# Mutating a minibinder against the exodeoxyribonuclease 7 small subunit

The target is the exodeoxyribonuclease 7 small subunit from Candidatus Acetothermia bacterium.

Target sequence: MKIDEGLKQLEEITKRLEDENIPLEEAIELFEKGITIAAAIKESLDQAKLKVKQVLEKADGTFELSDFDLSQ

Starting binder sequence: MSEEEEEELREELEELERLQKRAQILIEIFASLMEEIKEKLEELEGSSSELGEEIEENAERFYELLSKLQERIRKRIEKVKEKLEEAEEQ

Here is the predicted structure of the unmutated complex.
């Protein structure tokens, strides 16, 4: 999931939850949905960190940066 | 209060207590997720960023709303228990 899309979805959920008359069961279900979106945002951040680590490991002990080609 | 009304209140109390437990689990899970998100953002972008601030702001509002939900559930449970206690005293 793209992080900016996840933040927009979280914002929409919080706007719905600001209705003080929302039934308790419906509110719980919306919070569960929001937590699923937050977990997807965390997963996206985990994947970004892994890609950076892979790049650094390839550059670690070689002059093979030309083989890596940072333009791609 | 009739027996039917008393039974309806007991059923409502059981449902409210299930919702209360679910809300408590949700707040704990959410707190853990946001801490992890904050840590990972600091690792990728340093100590602060505009994206990190936006995520934290959304998380604080979400947490505040979840805490308000817990309070609504607690107050309703309290009210239902009071009605049941009054029926037992009569």
């Amino acid at each position: 999931m793209k992080i900016d899309e996840g933040l927009k979805q979280l914002e929409e959920i919080t706007k719905r939850l600001e209705d003080e008359n929302i039934p308790l069961e419906e509110a719980i279900e919306l919070f569960e949905k929001g937590i699923t979106i937050a977990a997807a945002i965390k997963e996206s951040l985990d994947q970004a960190k892994l890609k950076v680590k892979q790049v650094l490991e390839k550059a670690d002990g070689t002059f093979e940066l030309s083989d890596f080609d940072l333009s791609q | 209060m009739s027996e039917e009304e008393e039974e309806e209140l007991r059923e409502e109390l059981e449902e409210l207590e299930r919702l209360q437990k679910r809300a408590q689990i949700l707040i704990e899970i959410f707190a853990s997720l946001m801490e992890e998100i904050k840590e990972k953002l600091e690792e990728l972008e340093g100590s602060s960023s505009e994206l990190g601030e936006e995520i934290e702001e959304n998380a604080e509002r979400f947490y505040e709303l979840l805490s308000k939900l817990q309070e609504r559930i607690r107050k309703r449970i309290e009210k239902v228990k009071e009605k049941l206690e009054e029926a037992e005293e009569q």

All structures here are computed, so read every effect on binding as a prediction and not a measurement.

## Trial 1: E36Y and I37L

With E36Y and I37L, the binder is predicted to grip the target less well than the starting design, our first reference. Both positions lie on the binder's first helix. Glu36 forms a salt bridge with target Lys42, whereas tyrosine rests against that lysine and hydrogen bonds to target Asp46. Binder Lys40 meanwhile loses its own bridge to Asp46. Leu37 keeps isoleucine's contact with target Lys42 but misses Leu45. Either mutation could be responsible, and neither is kept.

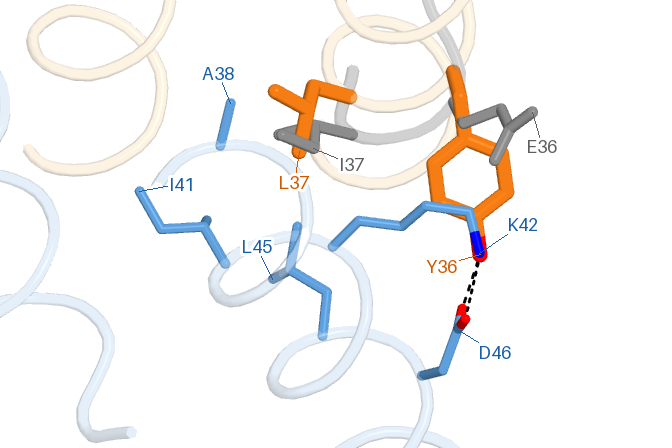
E36Y and I37L near target Lys42, Leu45 and Asp46, with old side chains in gray, new ones in orange and target residues in blue. These views use one predicted model apiece and draw its polar contacts as dashes; some don't hold up in repeat predictions, and the text doesn't count them.

## Trial 2: I37S and E43D

For the variant with I37S and E43D, predicted affinity decreases relative to the reference. On the first helix, Ile37 lies against target Lys42 and Leu45, which the small, polar serine only grazes. Asp43 preserves the salt bridge that glutamate makes with target Lys49, so lost nonpolar contact at position 37 is the likelier cause. The starting design remains the reference.

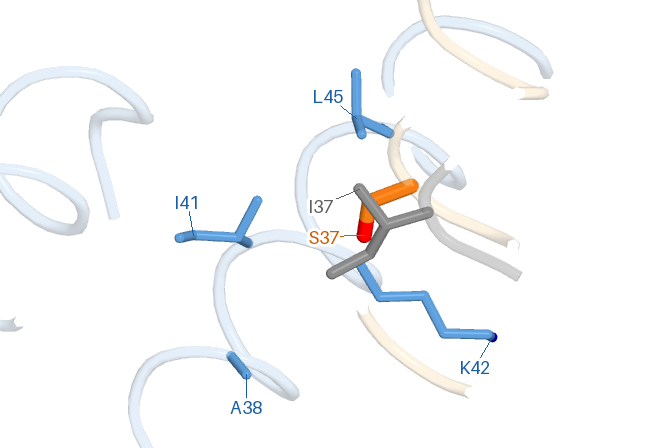
I37S beside target Ala38, Ile41, Lys42 and Leu45.

## Trial 3: L33I and L69F

When it comes to L33I and L69F, predicted binding gets better. On the first helix, Leu33 contacts target Ala39, and isoleucine adds Ala38. On the second, Phe69 keeps leucine's contacts with target Ala27, Ile28 and Phe31 and extends to Leu24. Both residues plausibly cover more hydrophobic surface, though their contributions cannot be separated. Both are carried forward in the new reference.

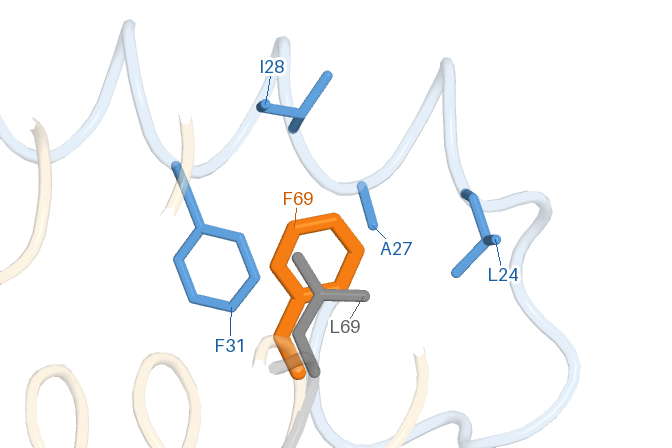
L69F among target Leu24, Ala27, Ile28 and Phe31.

## Trial 4: L44E and F69Y

Together, L44E and F69Y make the binder bind less well in the prediction. Leu44, late in the first helix, leans on target Leu45 and Lys49. Glutamate hardly reaches either, and forms no salt bridge with the lysine. Tyr69 hydrogen bonds to the target backbone at Leu17 and Asp19 but gives up phenylalanine's contact with Ile28. The new polar bonds may not repay the lost hydrophobic packing. Both mutations are dropped.

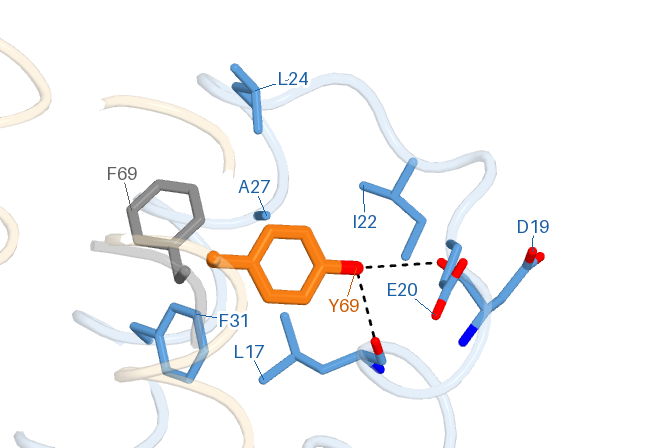
F69Y with target Leu17, Asp19, Leu24, Ala27 and Phe31.

## Trial 5: I33V and E36D

I33V and E36D make predicted binding weaker. Each shortens a first-helix side chain by one carbon. Val33 holds on to target Ala38 but loses Ala39, and Asp36 still touches target Lys42 but lacks glutamate's salt bridge. The chemistry is conserved, so reduced reach may be the problem at one or both sites. The reference stands.

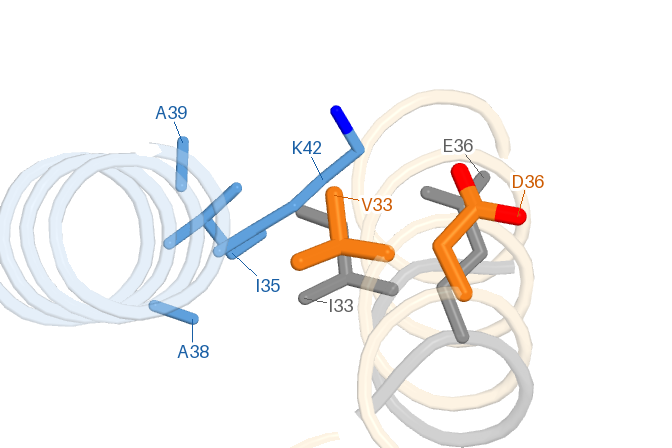
I33V and E36D facing target Ala38, Ala39 and Lys42.

## Trial 6: A23E and I33V

With A23E and I33V, the binder is expected to grip the target far less well. Val33 again loses target Ala39. Ala23, on the first helix, only skims target Ile28, and glutamate there finds no lasting partner. The drop exceeds that of the previous trial, which shares I33V, so suspicion falls on A23E. An unpaired charge beside a hydrophobic patch could be costly, although the contacts do not establish this. Neither mutation is kept.

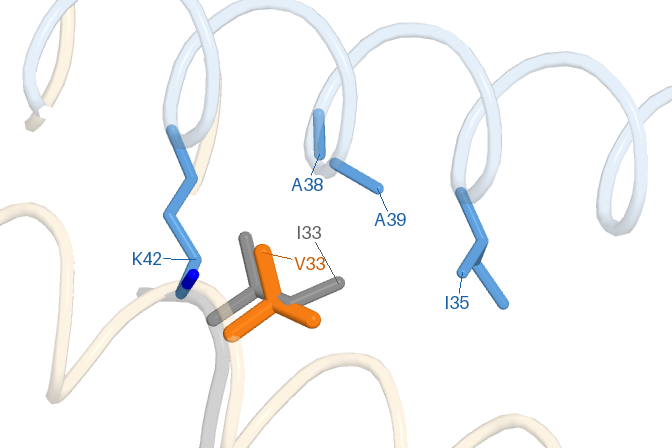
I33V near target Ile35, Ala38, Ala39 and Lys42.

## Trial 7: I33R and E36R

For the variant with I33R and E36R, predicted affinity falls far below the reference. The modeled complex is too uncertain to assign new contacts. In the reference, binder Ile33 covers target Ala38 and Ala39 while Glu36 pairs with target Lys42. Arginines would plausibly crowd that small nonpolar patch and repel the lysine. The variant is discarded.

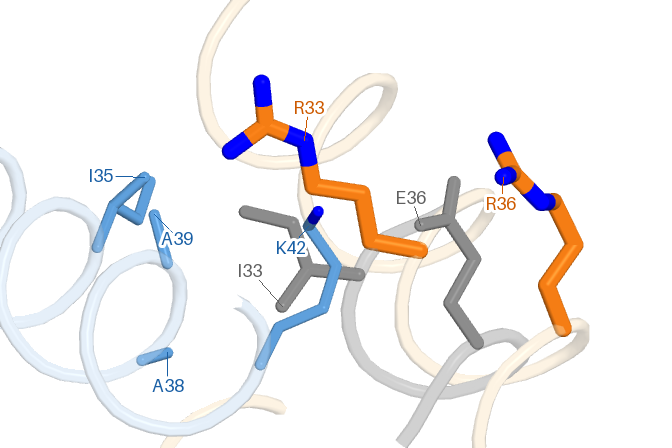
I33R and E36R laid onto the reference pose, near target Ala38, Ala39 and Lys42.

## Trial 8: I33F and L51K

As for I33F and L51K, predicted binding gets worse. The binder shifts on the target, and Phe33 meets target Leu45 and Lys49 instead of Ala38 and Ala39. On the second helix, Leu51 lightly touches target Ile3 and Leu7, whereas lysine ends up brushing Val52. Binder Leu26 also loses target Ile35. The ring may be too bulky for the alanine patch, though the lysine could contribute to the shift. The reference is unchanged.

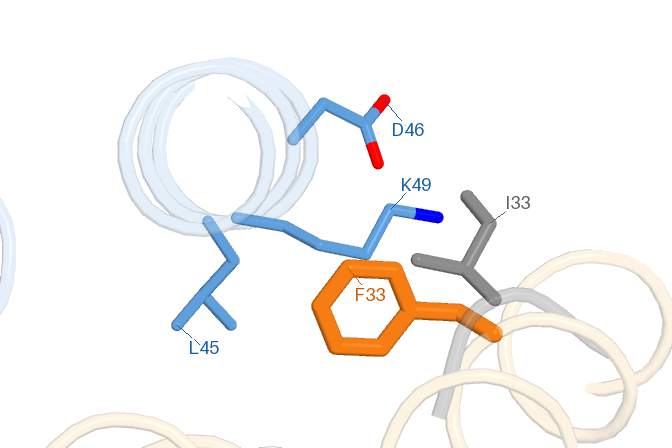
I33F near target Leu45, Asp46 and Lys49, with the old binder laid onto the new pose.

## Trial 9: L26I and I55H

The pair L26I and I55H leaves the binder with poorer predicted binding. On the first helix, Ile26 retains leucine's contacts with target Ile28, Glu32 and Ile35 and adds Phe31. On the second, Ile55 sits against target Ile3 and Leu7, but the more polar histidine keeps only a faint touch on Leu7. Binder Phe62 also loses target Leu10. Looser packing in this region seems the likelier explanation, and both mutations are dropped.

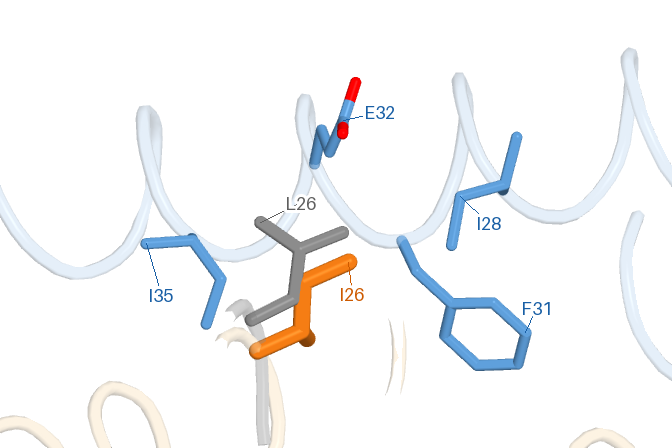
L26I beside target Ile28, Phe31, Glu32 and Ile35.

## Trial 10: K40Y and F69W

K40Y and F69W make predicted binding much weaker. On the first helix, Tyr40 contacts target Leu45 and Lys49 but forfeits lysine's salt bridge to Asp46. Trp69 spreads toward target Glu20 and Ile22 and hydrogen bonds to the backbone of Leu17, yet loses Ile28, as tyrosine did. Binder Arg72 also loses its hydrogen bond to the backbone of target Ile22. An oversized ring, the missing bridge or both could account for the drop. Neither mutation is kept.

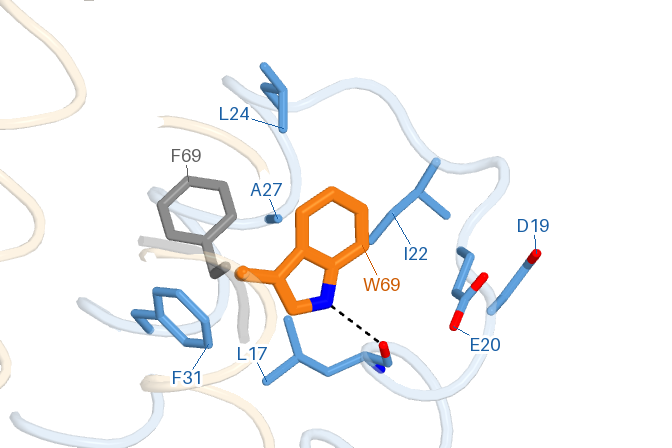
F69W with target Leu17, Glu20, Ile22, Leu24, Ala27 and Phe31.

## Trial 11: E36Q and L41F

With E36Q and L41F, the modeled binder grips the target less well. Gln36 replaces the salt bridge to target Lys42 with a hydrogen bond. Phe41, also on the first helix, contacts target Leu45 just as leucine does, so its bulk finds no new partner. Neighboring binder Lys40 loses packing against target Lys42 and Asp46, which may signal a poorer local fit. The reference stays.

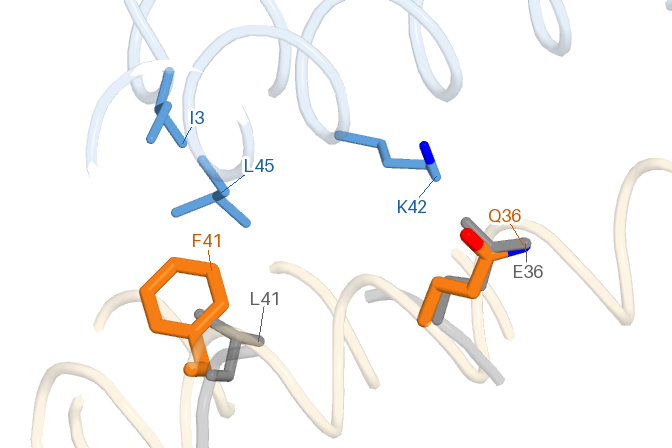
E36Q and L41F near target Ile3, Lys42 and Leu45.

## Trial 12: I37V and F62I

For the variant with I37V and F62I, computed affinity decreases sharply. Val37 retains target Lys42 and Leu45 and adds Ile41. Phe62, on the second helix, spans target Leu10, Leu17, Phe31, Gly34 and Ile35, but isoleucine reaches only Phe31. Because glycine has no side chain, it leaves room that a broad ring can fill. Emptying that space probably explains most of the loss, and the variant is set aside.

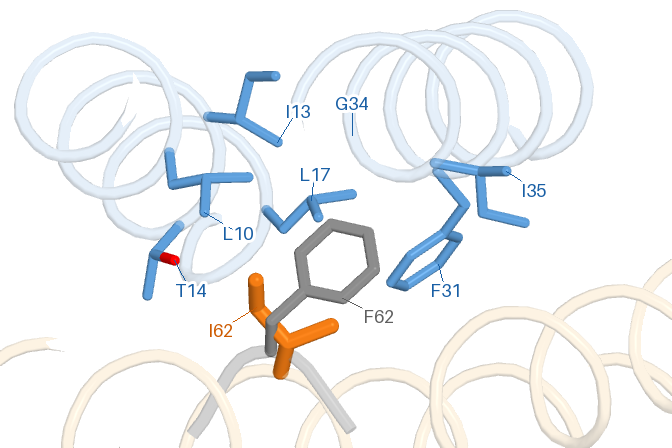
F62I among target Leu10, Leu17, Phe31, Gly34 and Ile35.

## Trial 13: L26M and E43K

When it comes to L26M and E43K, predicted binding stays about where it was. Flexible Met26 keeps leucine's partners, target Ile28, Glu32 and Ile35, and adds Phe31. Lys43 replaces the salt bridge to target Lys49 with a nearby positive charge. Either that bridge matters little or methionine offsets its loss. With no clear gain, the reference is retained.

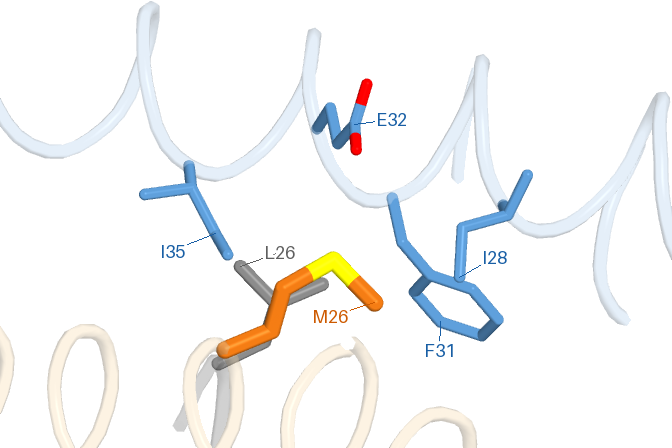
L26M beside target Ile28, Phe31, Glu32 and Ile35.

## Trial 14: L19F and E54L

L19F and E54L make the binder bind less well in the model. On the first helix, Phe19 keeps leucine's contacts with target Leu24 and Ile28 and adds Glu25. On the second, Leu54 only grazes target Leu7, as glutamate does. Binder Phe62 loses target Leu17, but the contacts offer no clear explanation for the decline. Neither mutation is kept.

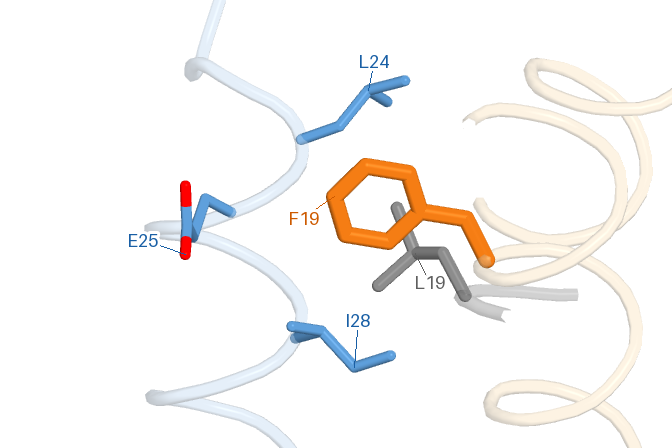
L19F near target Leu24, Glu25 and Ile28.

## Trial 15: G46I and N58R

G46I and N58R make predicted binding stronger. Gly46, in the loop between the binder's helices, has no persistent target contact, and isoleucine just brushes target Leu45 and Leu70. On the second helix, Asn58 touches target Leu7 and Glu11. Arginine keeps both, adds Leu10 and forms a salt bridge with Glu11. Its long nonpolar stem and charged tip suit this mixed surface, making it the likelier contributor, though it is not tested alone. Both mutations enter the new reference.

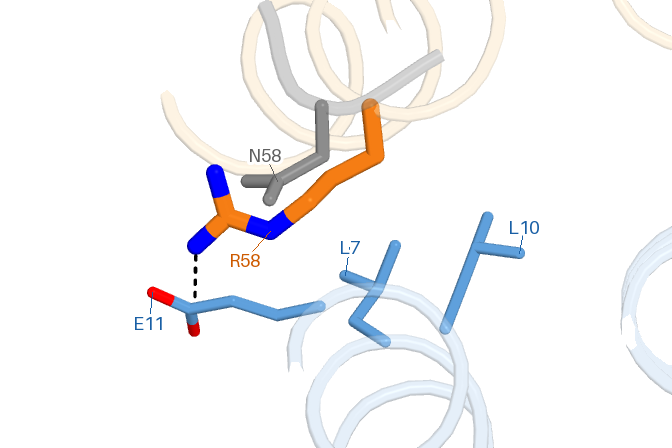
N58R with target Leu7, Leu10 and Glu11.

## Trial 16: Q20R and K68R

With Q20R and K68R, the binder is predicted to grip the target about as well as the updated reference. Position 20 on the first helix and position 68 on the second make no lasting target contact before or after mutation. The arginines presumably have nothing to engage, and they are not carried forward.

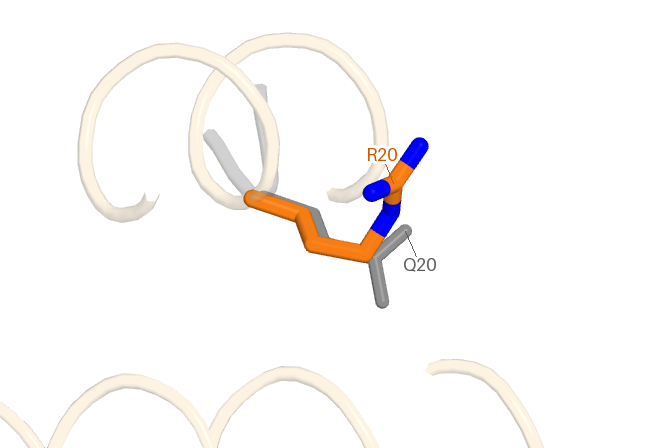
Q20R, with no target residue close enough to be drawn.

## Trial 17: L65A and L66F

For the variant with L65A and L66F, predicted affinity roughly matches the reference. On the second helix, Leu65 contacts target Thr14, Glu18 and Phe31, while alanine touches Leu17 instead. Next door, Phe66 keeps leucine's contact with target Phe31 and adds Ile28. Binder Leu26 and Ile27 also gain contact with Phe31, so repacking may compensate for the smaller residue. The reference holds.

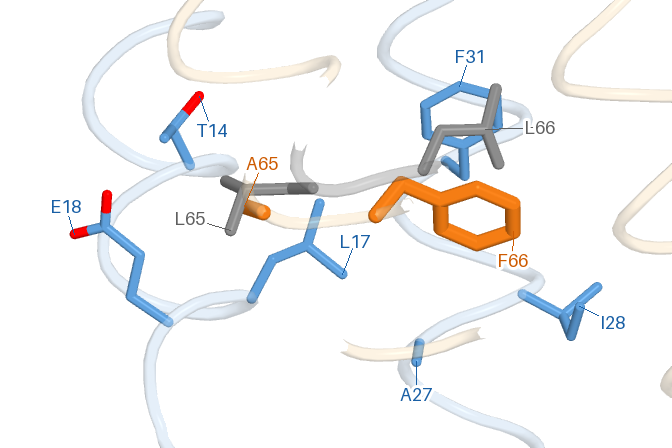
L65A and L66F near target Thr14, Leu17, Glu18, Ile28 and Phe31.

## Trial 18: I29L and E36T

As for I29L and E36T, predicted binding stays about the same. On the first helix, Leu29 settles against target Ile35, which isoleucine only skims. Thr36 touches target Lys42 without glutamate's salt bridge. Better packing may offset that loss, or the bridge may matter less than the earlier paired mutations suggest. Neither mutation is adopted.

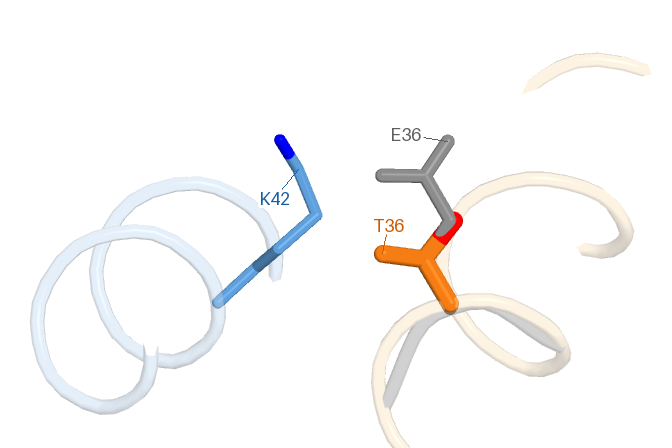
E36T beside target Lys42.

## The final design

The best design is the one from trial 15, carrying L33I, G46I, N58R and L69F. It is predicted to bind better than the starting design, and its interface is modeled with confidence.

Final binder sequence: MSEEEEEELREELEELERLQKRAQILIEIFASIMEEIKEKLEELEISSSELGEEIEERAERFYELLSKFQERIRKRIEKVKEKLEEAEEQ

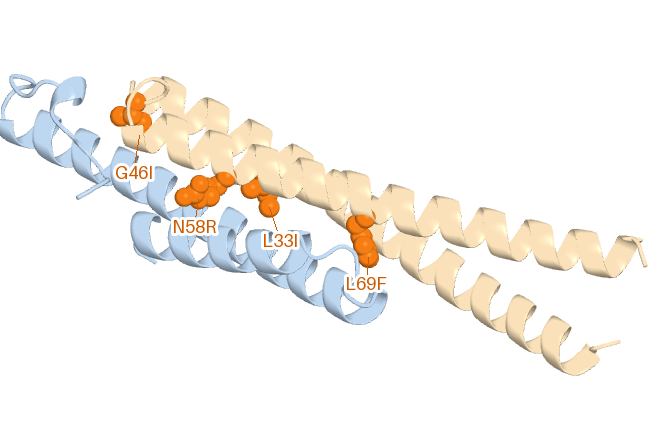
The whole final complex, with the target in pale blue, the binder in pale orange and side chains that differ from the start as orange spheres.

## What this target wants from a binder

The predictions favor closely fitted hydrophobic side chains on both binder helices, although paired mutations make each positional preference an inference. On the second helix, they favor Phe62 over target Leu10, Phe31, Gly34 and Ile35, and Phe69 against target Leu24, Ala27, Ile28 and Phe31. Binder Ile55 covers target Ile3 and Leu7. On the first helix, they favor leucine or methionine at position 26 against target Ile35, isoleucine at 33 over target Ala38 and Ala39, and Ile37, Leu41 and Leu44 around target Leu45.

Among charged residues, the models favor binder Arg58 paired with target Glu11 and Lys40 with target Asp46. Binder Arg22 and Arg61 also bridge to target Glu32 and Glu18, but are not mutated here. The bridges from binder Glu36 and Glu43 appear more negotiable, since each is lost in a variant with little predicted change.

The predictions argue against shrinking Phe62, enlarging Phe69 to tyrosine or tryptophan, and putting valine, phenylalanine or arginine at position 33. They also disfavor a negative charge at 23 and polar replacements at 37, 44 and 55. Extra bulk or a new hydrogen bond appears to offer little when it displaces packing that already fits.